The target, phosphoglucosamine mutase from Actinomycetes (possibly a single domain of it): MTVLPQELINVSVADKHAVAQAVSVKQAVADAEAELGERGRVLLRPSGTEQLVRVMVEATTLEAARGTAQRIADIVAKPLS

The starting binder, a nanobody (VHH): EVQLVESGGGVVQPGGSLRLSCAASGFTGDFDRMSWVRQAPGKGPEWVSSIFDYFGLTLYADSVKGRFTISRDNSKNTLYLQMNSLRPEDTALYYCARDSLDEDGTSVLYSSQGTLVTVSS

Predicted complex (target, then binder):
Amino acid sequence: MTVLPQELINVSVADKHAVAQAVSVKQAVADAEAELGERGRVLLRPSGTEQLVRVMVEATTLEAARGTAQRIADIVAKPLS
Amino acid sequence: EVQLVESGGGVVQPGGSLRLSCAASGFTGDFDRMSWVRQAPGKGPEWVSSIFDYFGLTLYADSVKGRFTISRDNSKNTLYLQMNSLRPEDTALYYCARDSLDEDGTSVLYSSQGTLVTVSS
Repeated sequence: MTVLPQELINVSVADKHAVAQAVSVKQAVADAEAELGERGRVLLRPSGTEQLVRVMVEATTLEAARGTAQRIADIVAKPLS
Repeated sequence: EVQLVESGGGVVQPGGSLRLSCAASGFTGDFDRMSWVRQAPGKGPEWVSSIFDYFGLTLYADSVKGRFTISRDNSKNTLYLQMNSLRPEDTALYYCARDSLDEDGTSVLYSSQGTLVTVSS
């Protein structure tokens, strides 16, 4: 059994609560889950102690994990709604 | 020890309904994502639905949208899957999975043993 590649990005944010409620962030997570299906997973969690959000993506290749994680992280860093 | 125990499976006619439960015990933290996965006889696992704790986001596979509803009861540490308008192709072993992500970025996945759902005339 092969361990699937994962990428973790910690995103510093001004307000981790606003990020968690942003429609753009929710949509980005939903799009990534649909793209990955059973071939990967997305985890996203605000830090309990810091103003940052942790984004982890598991995918079949490191490039896919990295690309998807960065796409979500970019949206987390600058949510529009 | 940590456990995920599912229940609610059984035999039902097409068009019928079932409600699956997945009770979590022994875990020392909150989950980040919980999911239902099914495996039909002779096939690989198929993701069905997920719920994310912090977001309150629920997601569904296209094959079950509009028919299945994922939910949880925080007071009982229990995940549910309400399955309506069941079809013969929904016949499968259904199990739940619990994902958590710690502060170090390590993810941990637990899966239950499964409960059989049979949809037949």

The site combined a helical surface with neighbouring strands and loops. On the helical side, binder Phe52, Phe55, Leu57 and Leu59 covered a patch around target Val29, and binder Arg33 paired with target Glu33. On the strands, binder Leu101 lay against target Leu43 and Met56, while binder Asp32 and Asp99 formed salt bridges with target Arg45 and Arg41, respectively.

All structures and outcomes here are computed predictions that no experiment has verified. Numbering is sequential along each chain, with no antibody scheme, and all substitutions are in the binder.

The first step, p.Leu59Thr, improved the modelled interface. Threonine kept the leucine's packing against target Ala30 and Glu33 and added a hydrogen bond to the glutamate, as did binder Ser50. A hydroxyl probably suited this carboxylate better than plain hydrocarbon did. The variant became the working design.

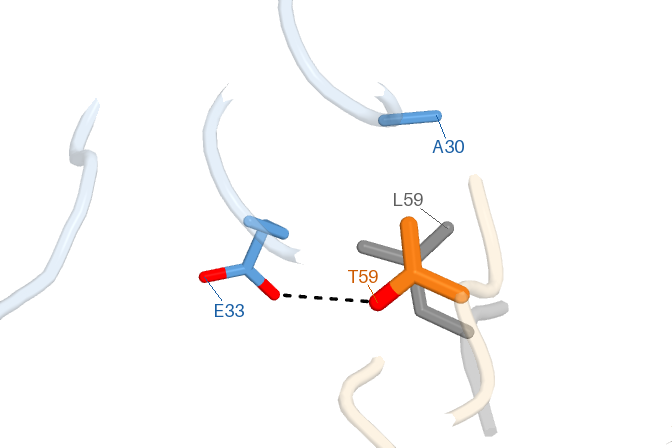
Substitution p.Leu59Thr, with the old side chain in gray, the new one in orange, and target Ala30 and Glu33 in blue. Throughout, dashed lines are the polar contacts of just the one model drawn; the text goes by what most predictions agree on, which may be fewer bonds.

With p.Arg33Thr and p.Phe55Leu together, the nanobody was predicted to bind far more weakly. Binder Arg33 had bridged to target Glu33 and rested on target Leu43, while binder Phe55 had touched target Val19, Ala20 and Leu44. The variant could not be placed reliably, and this step alone could not separate the two effects. The pair was dropped.

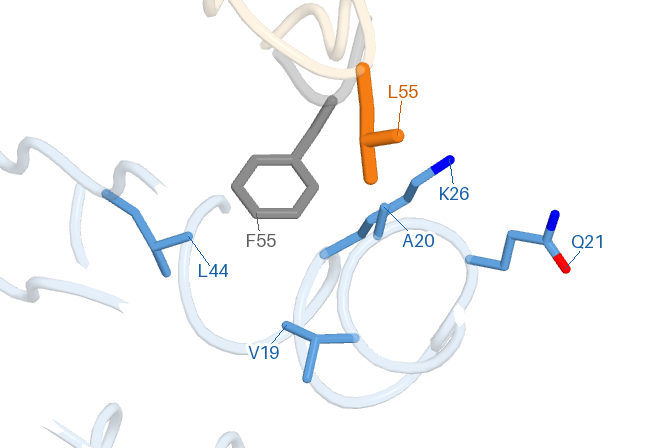
Substitution p.Phe55Leu near target Val19, Ala20 and Leu44, with the variant laid onto the earlier design's pose.

Substitution p.Glu103His left predicted binding about the same. Histidine kept the backbone hydrogen bond to target Arg54 but lost the salt bridge to it and a hydrogen bond to the backbone of target Gly48. Those side-chain contacts apparently added little, perhaps because water competed for them. Glutamate stayed.

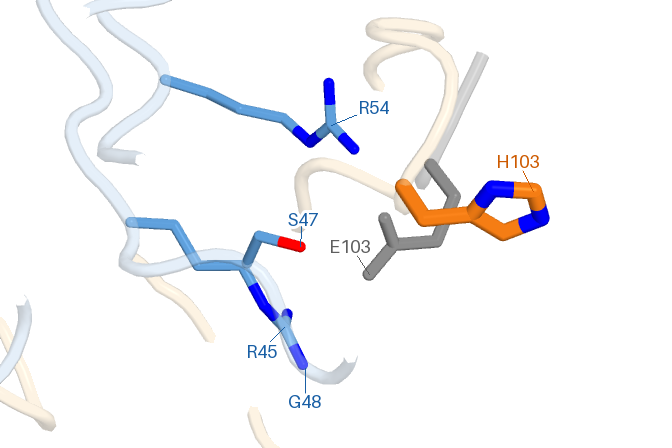
Substitution p.Glu103His beside target Arg45, Gly48 and Arg54.

The modelled interface deteriorated sharply with p.Leu101Thr. Leucine had packed against target Leu43 and Met56 and made a backbone hydrogen bond to target Arg45; with threonine, no dependable binding arrangement emerged. The shorter, more polar side chain probably could not cover this hydrophobic patch, and leucine was retained.

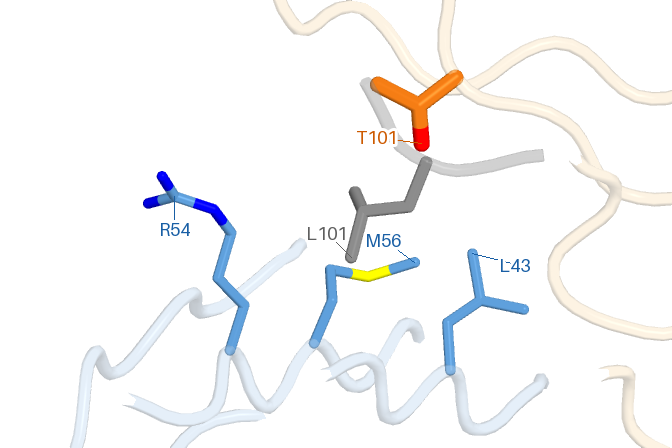
Substitution p.Leu101Thr, overlaid on the earlier design's pose, with target Leu43, Arg54 and Met56.

Combining p.Glu103Arg with p.Ser107Thr made no appreciable difference in silico. The new arginine gave up the glutamate's bonds and only grazed target Arg54. Threonine preserved the serine's hydrogen bond to target Arg41, added one to target Gln6, and touched target Leu43 and Met56. Gains may have offset losses, or both may have been small. Neither substitution was kept.

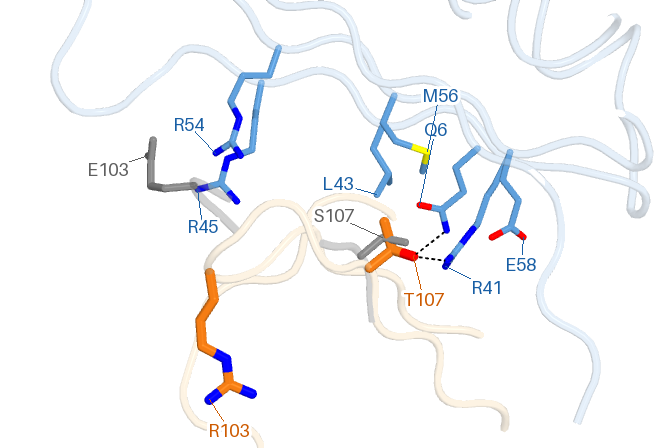
Substitutions p.Ser107Thr and p.Glu103Arg among target Gln6, Arg41, Leu43, Arg54 and Met56.

A variant carrying p.Arg33Tyr and p.Ser107Leu greatly underperformed in silico and was set aside. Its position on the target was uncertain. Tyrosine lacked the charge to pair with target Glu33, and leucine had no hydroxyl to offer target Arg41, so either change, or both, could have been responsible.

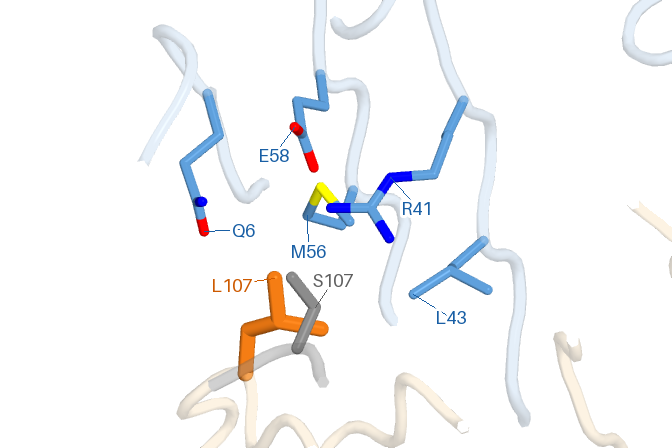
Substitution p.Ser107Leu facing target Gln6, Arg41, Leu43 and Met56.

After p.Leu57Val, the binder was predicted to bind more weakly. The side chain's contact moved from target Val29 to Ala30. Elsewhere, binder Asp32 lost its salt bridge to target Arg45, binder Ser50 its hydrogen bond to target Glu33, and binder Tyr54 its packing against target Pro46. New contacts with target Lys26 and Arg45 apparently did not compensate. The shorter side chain may have shifted the whole fit, and leucine remained.

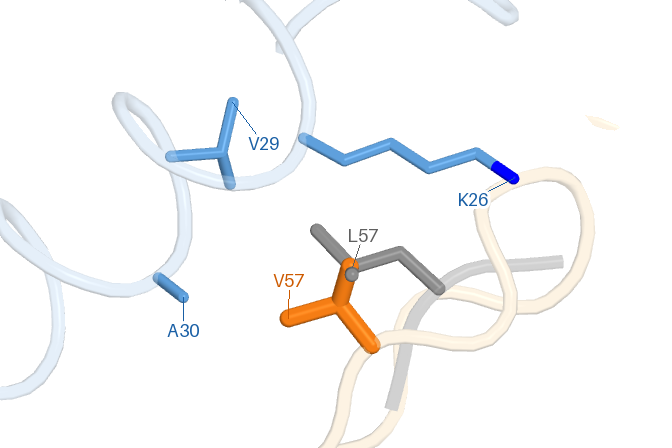
Substitution p.Leu57Val against target Lys26, Val29 and Ala30.

When p.Arg33Thr was paired with p.Tyr54Phe, the modelled interface deteriorated severely, and the working design stood. No trustworthy complex was obtained. Phenylalanine retained the ring that had met target Ala20 and Pro46, so loss of the charge facing target Glu33 was the likelier cause, though the pair did not isolate it.

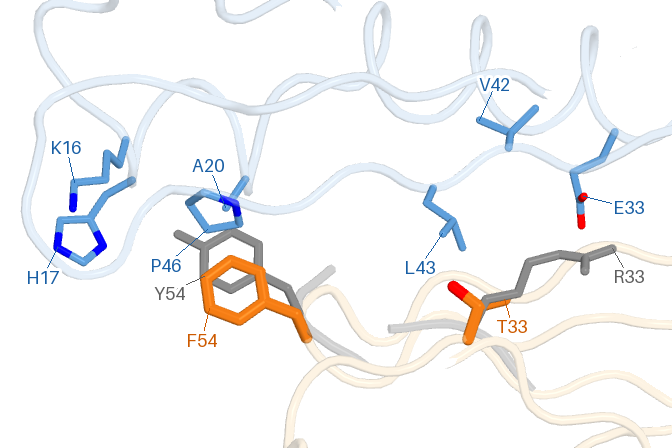
Substitutions p.Tyr54Phe and p.Arg33Thr, placed on the earlier design's pose, near target Ala20, Glu33, Leu43 and Pro46.

Substitution p.Ser50Tyr underperformed by a wide margin in silico and was discarded. Serine had hydrogen-bonded to target Glu33, whereas the tyrosine variant found no convincing placement. Both residues carry a hydroxyl, but tyrosine holds it beyond a large ring, for which there was probably no room.

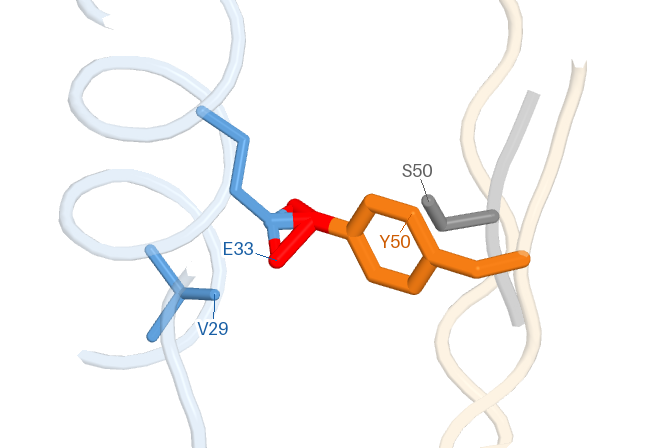
Substitution p.Ser50Tyr next to target Val29 and Glu33.

The step combining p.Arg33Glu and p.Ser107Ala gave a variant predicted to bind much more weakly, which was not carried forward. Its geometry was unresolved. Charge reversal would be expected to repel target Glu33, but alanine also removed the hydroxyl that had bonded to target Arg41, so the blame could not be divided.

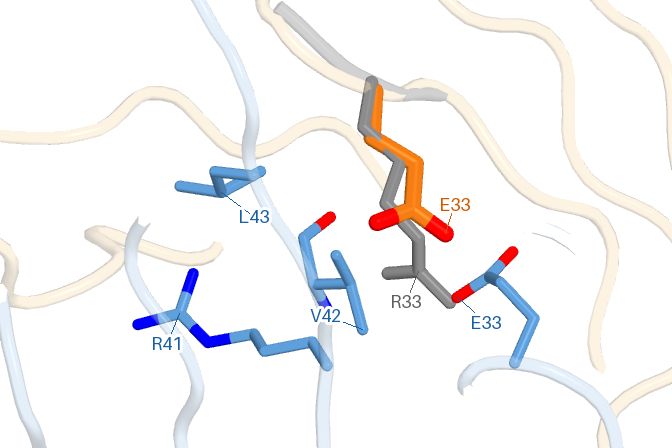
Substitution p.Arg33Glu, superimposed on the earlier design's pose, with target Glu33, Arg41 and Leu43.

Together, p.Gly56Asp and p.Leu109His outperformed the working design in silico, and both were adopted. Glycine had made no stable contact, and aspartate only brushed target Lys26; histidine, like leucine before it, hardly reached target Arg41. Binder Phe55 gained packing against target Val25. These sparse contacts did not clearly explain the gain, and neither substitution could be credited alone.

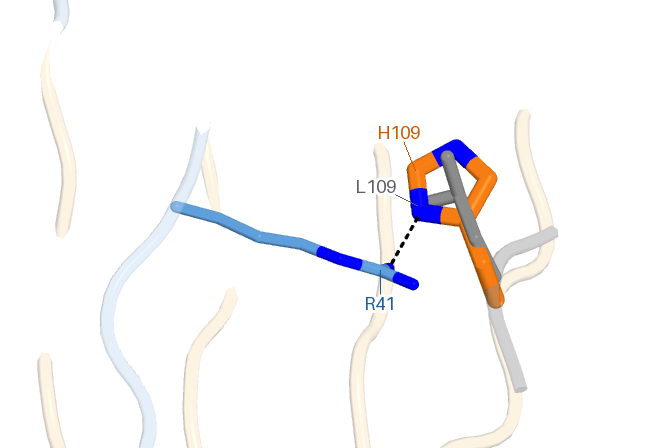
Substitution p.Leu109His near target Arg41.

With p.Tyr54Leu and p.Asp99Glu, the modelled interface deteriorated, and both were rejected. Leucine still met target Ala20 and Pro46 and added target Leu44, while glutamate kept the aspartate's packing and its salt bridge to target Arg41. Farther away, binder Pro45 and Trp47 lost contacts with target Glu38 and Glu33, respectively, and binder Glu46 approached the like-charged target Glu38. The cost may have lain in this indirect rearrangement.

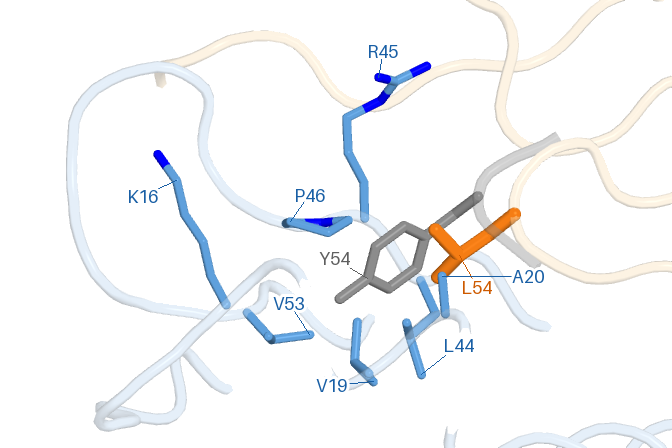
Substitution p.Tyr54Leu among target Lys16, Ala20, Leu44 and Pro46.

Made alone, p.Phe55Leu yielded a nanobody predicted to bind more tightly, and it entered the working design. Leucine kept the packing against target Ala20, Val25, Val29 and Leu44, while a backbone hydrogen bond replaced the packing against target Lys26. The smaller side chain may have let the loop settle more closely. This result pointed to p.Arg33Thr as the likely liability in their earlier pairing.

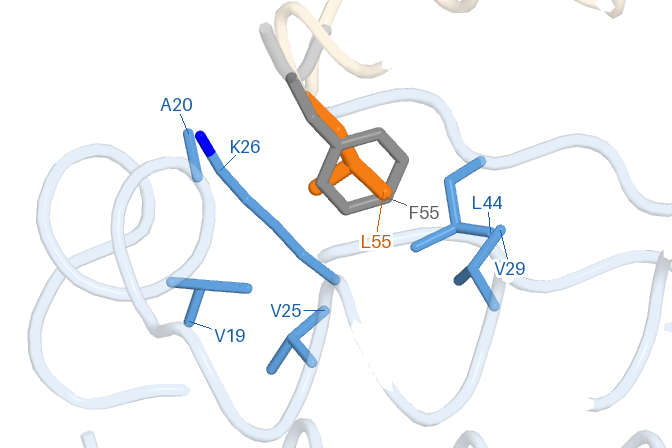
Substitution p.Phe55Leu surrounded by target Ala20, Val25, Lys26, Val29 and Leu44.

Predicted binding was essentially unchanged by p.Tyr54Phe. The hydrogen bond to the backbone of target Lys16 disappeared, but the ring still lay against target Val19, Ala20, Leu44, Pro46 and Val53, and binder His109 gained a hydrogen bond to target Arg41. The ring seemed to matter more than its hydroxyl. Tyrosine stayed in place.

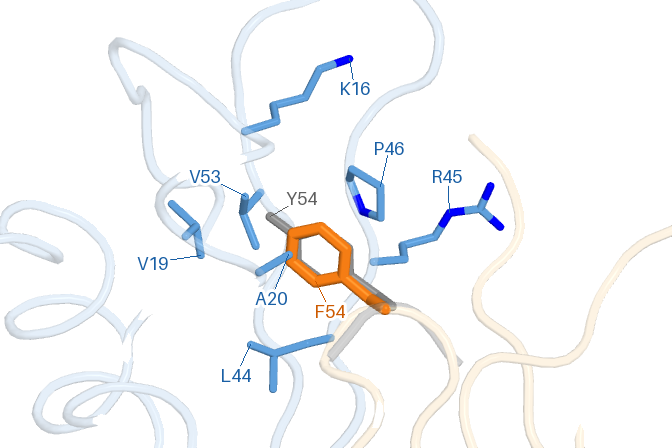
Substitution p.Tyr54Phe with target Lys16, Val19, Ala20, Leu44, Pro46 and Val53.

The variant with p.Tyr54Met and p.Ser107Trp underperformed heavily in silico and was not retained. Methionine kept only target Pro46 of the tyrosine's partners, while picking up target Gln21 and Arg45. Tryptophan spread across the strands but lost the serine's hydrogen bonds to target Gln6 and Arg41. Binder Leu55, Asp99 and Leu101 lost their packing against target Val25, Arg41 and Leu43, respectively, suggesting that the new contacts displaced more useful ones.

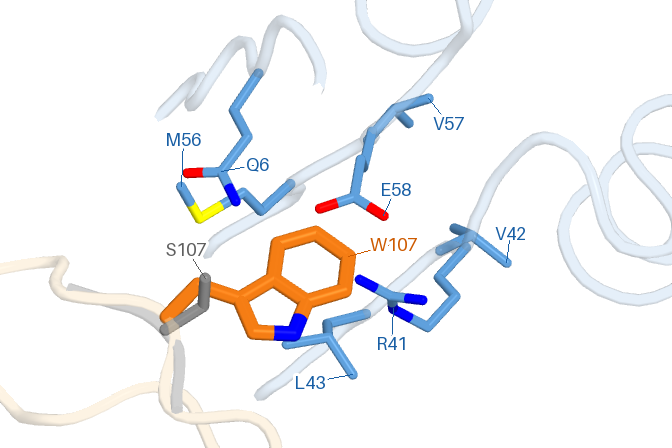
Substitution p.Ser107Trp over target Gln6, Arg41, Leu43, Met56 and Glu58.

On its own, p.Arg33Thr was predicted to make the nanobody bind more weakly, so arginine was kept. Threonine lost the salt bridge to target Glu33 and the packing against target Arg41, and only skimmed target Val42 and Leu43. The binder gained contacts around target Arg45 and Pro46, but its Tyr54 left target Val19 and its Leu55 left target Ala20 and Val25. The arginine therefore appeared to help position the neighbouring loop as well.

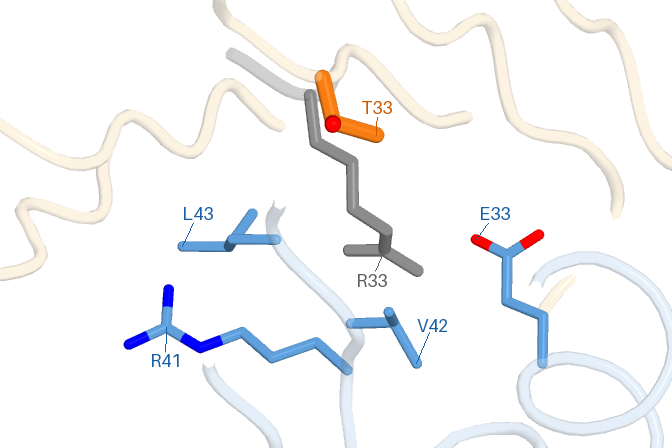
Substitution p.Arg33Thr opposite target Glu33, Arg41, Val42 and Leu43.

The best design carried p.Phe55Leu, p.Gly56Asp, p.Leu59Thr and p.Leu109His, and it far outperformed the start in silico, with a confidently modelled interface.

Its sequence: EVQLVESGGGVVQPGGSLRLSCAASGFTGDFDRMSWVRQAPGKGPEWVSSIFDYLDLTTYADSVKGRFTISRDNSKNTLYLQMNSLRPEDTALYYCARDSLDEDGTSVHYSSQGTLVTVSS

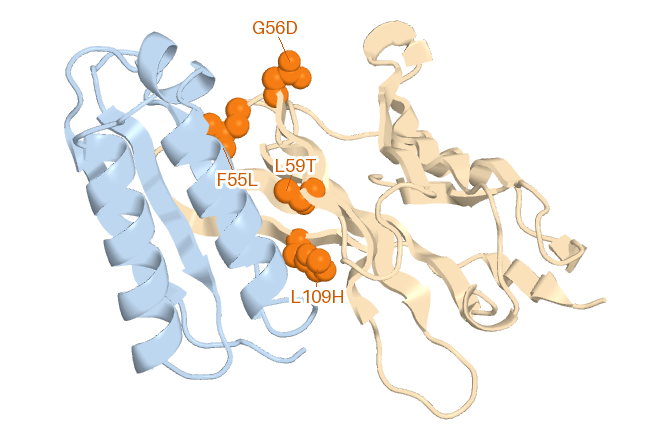
The whole final complex, with the target in pale blue, the binder in pale orange, and side chains that differ from the start as orange spheres.

Around target Glu33, the predictions favored a positive charge and small hydroxyl groups, supplied by binder Arg33, Ser50 and Thr59. Over the hydrophobic surface formed by target Ala20, Val25, Val29, Leu44 and Pro46, they favored an aromatic ring at binder position 54 and leucines at 55 and 57. On the strands, they favored binder Leu101 covering target Leu43 and Met56, with binder Asp99 and a serine or threonine at 107 engaging target Arg41. Binder position 103 tolerated changes of charge, while the polar residues at 56 and 109 were supported only as a pair.

The predictions argued against removing binder Arg33, shortening binder Leu57 or Leu101, and adding bulk at binder position 50. Bulk at binder position 107 was also suspect, although it was tested only alongside other substitutions. Overall, they favored side chains that suited their own patch while leaving the rest of the interface seated.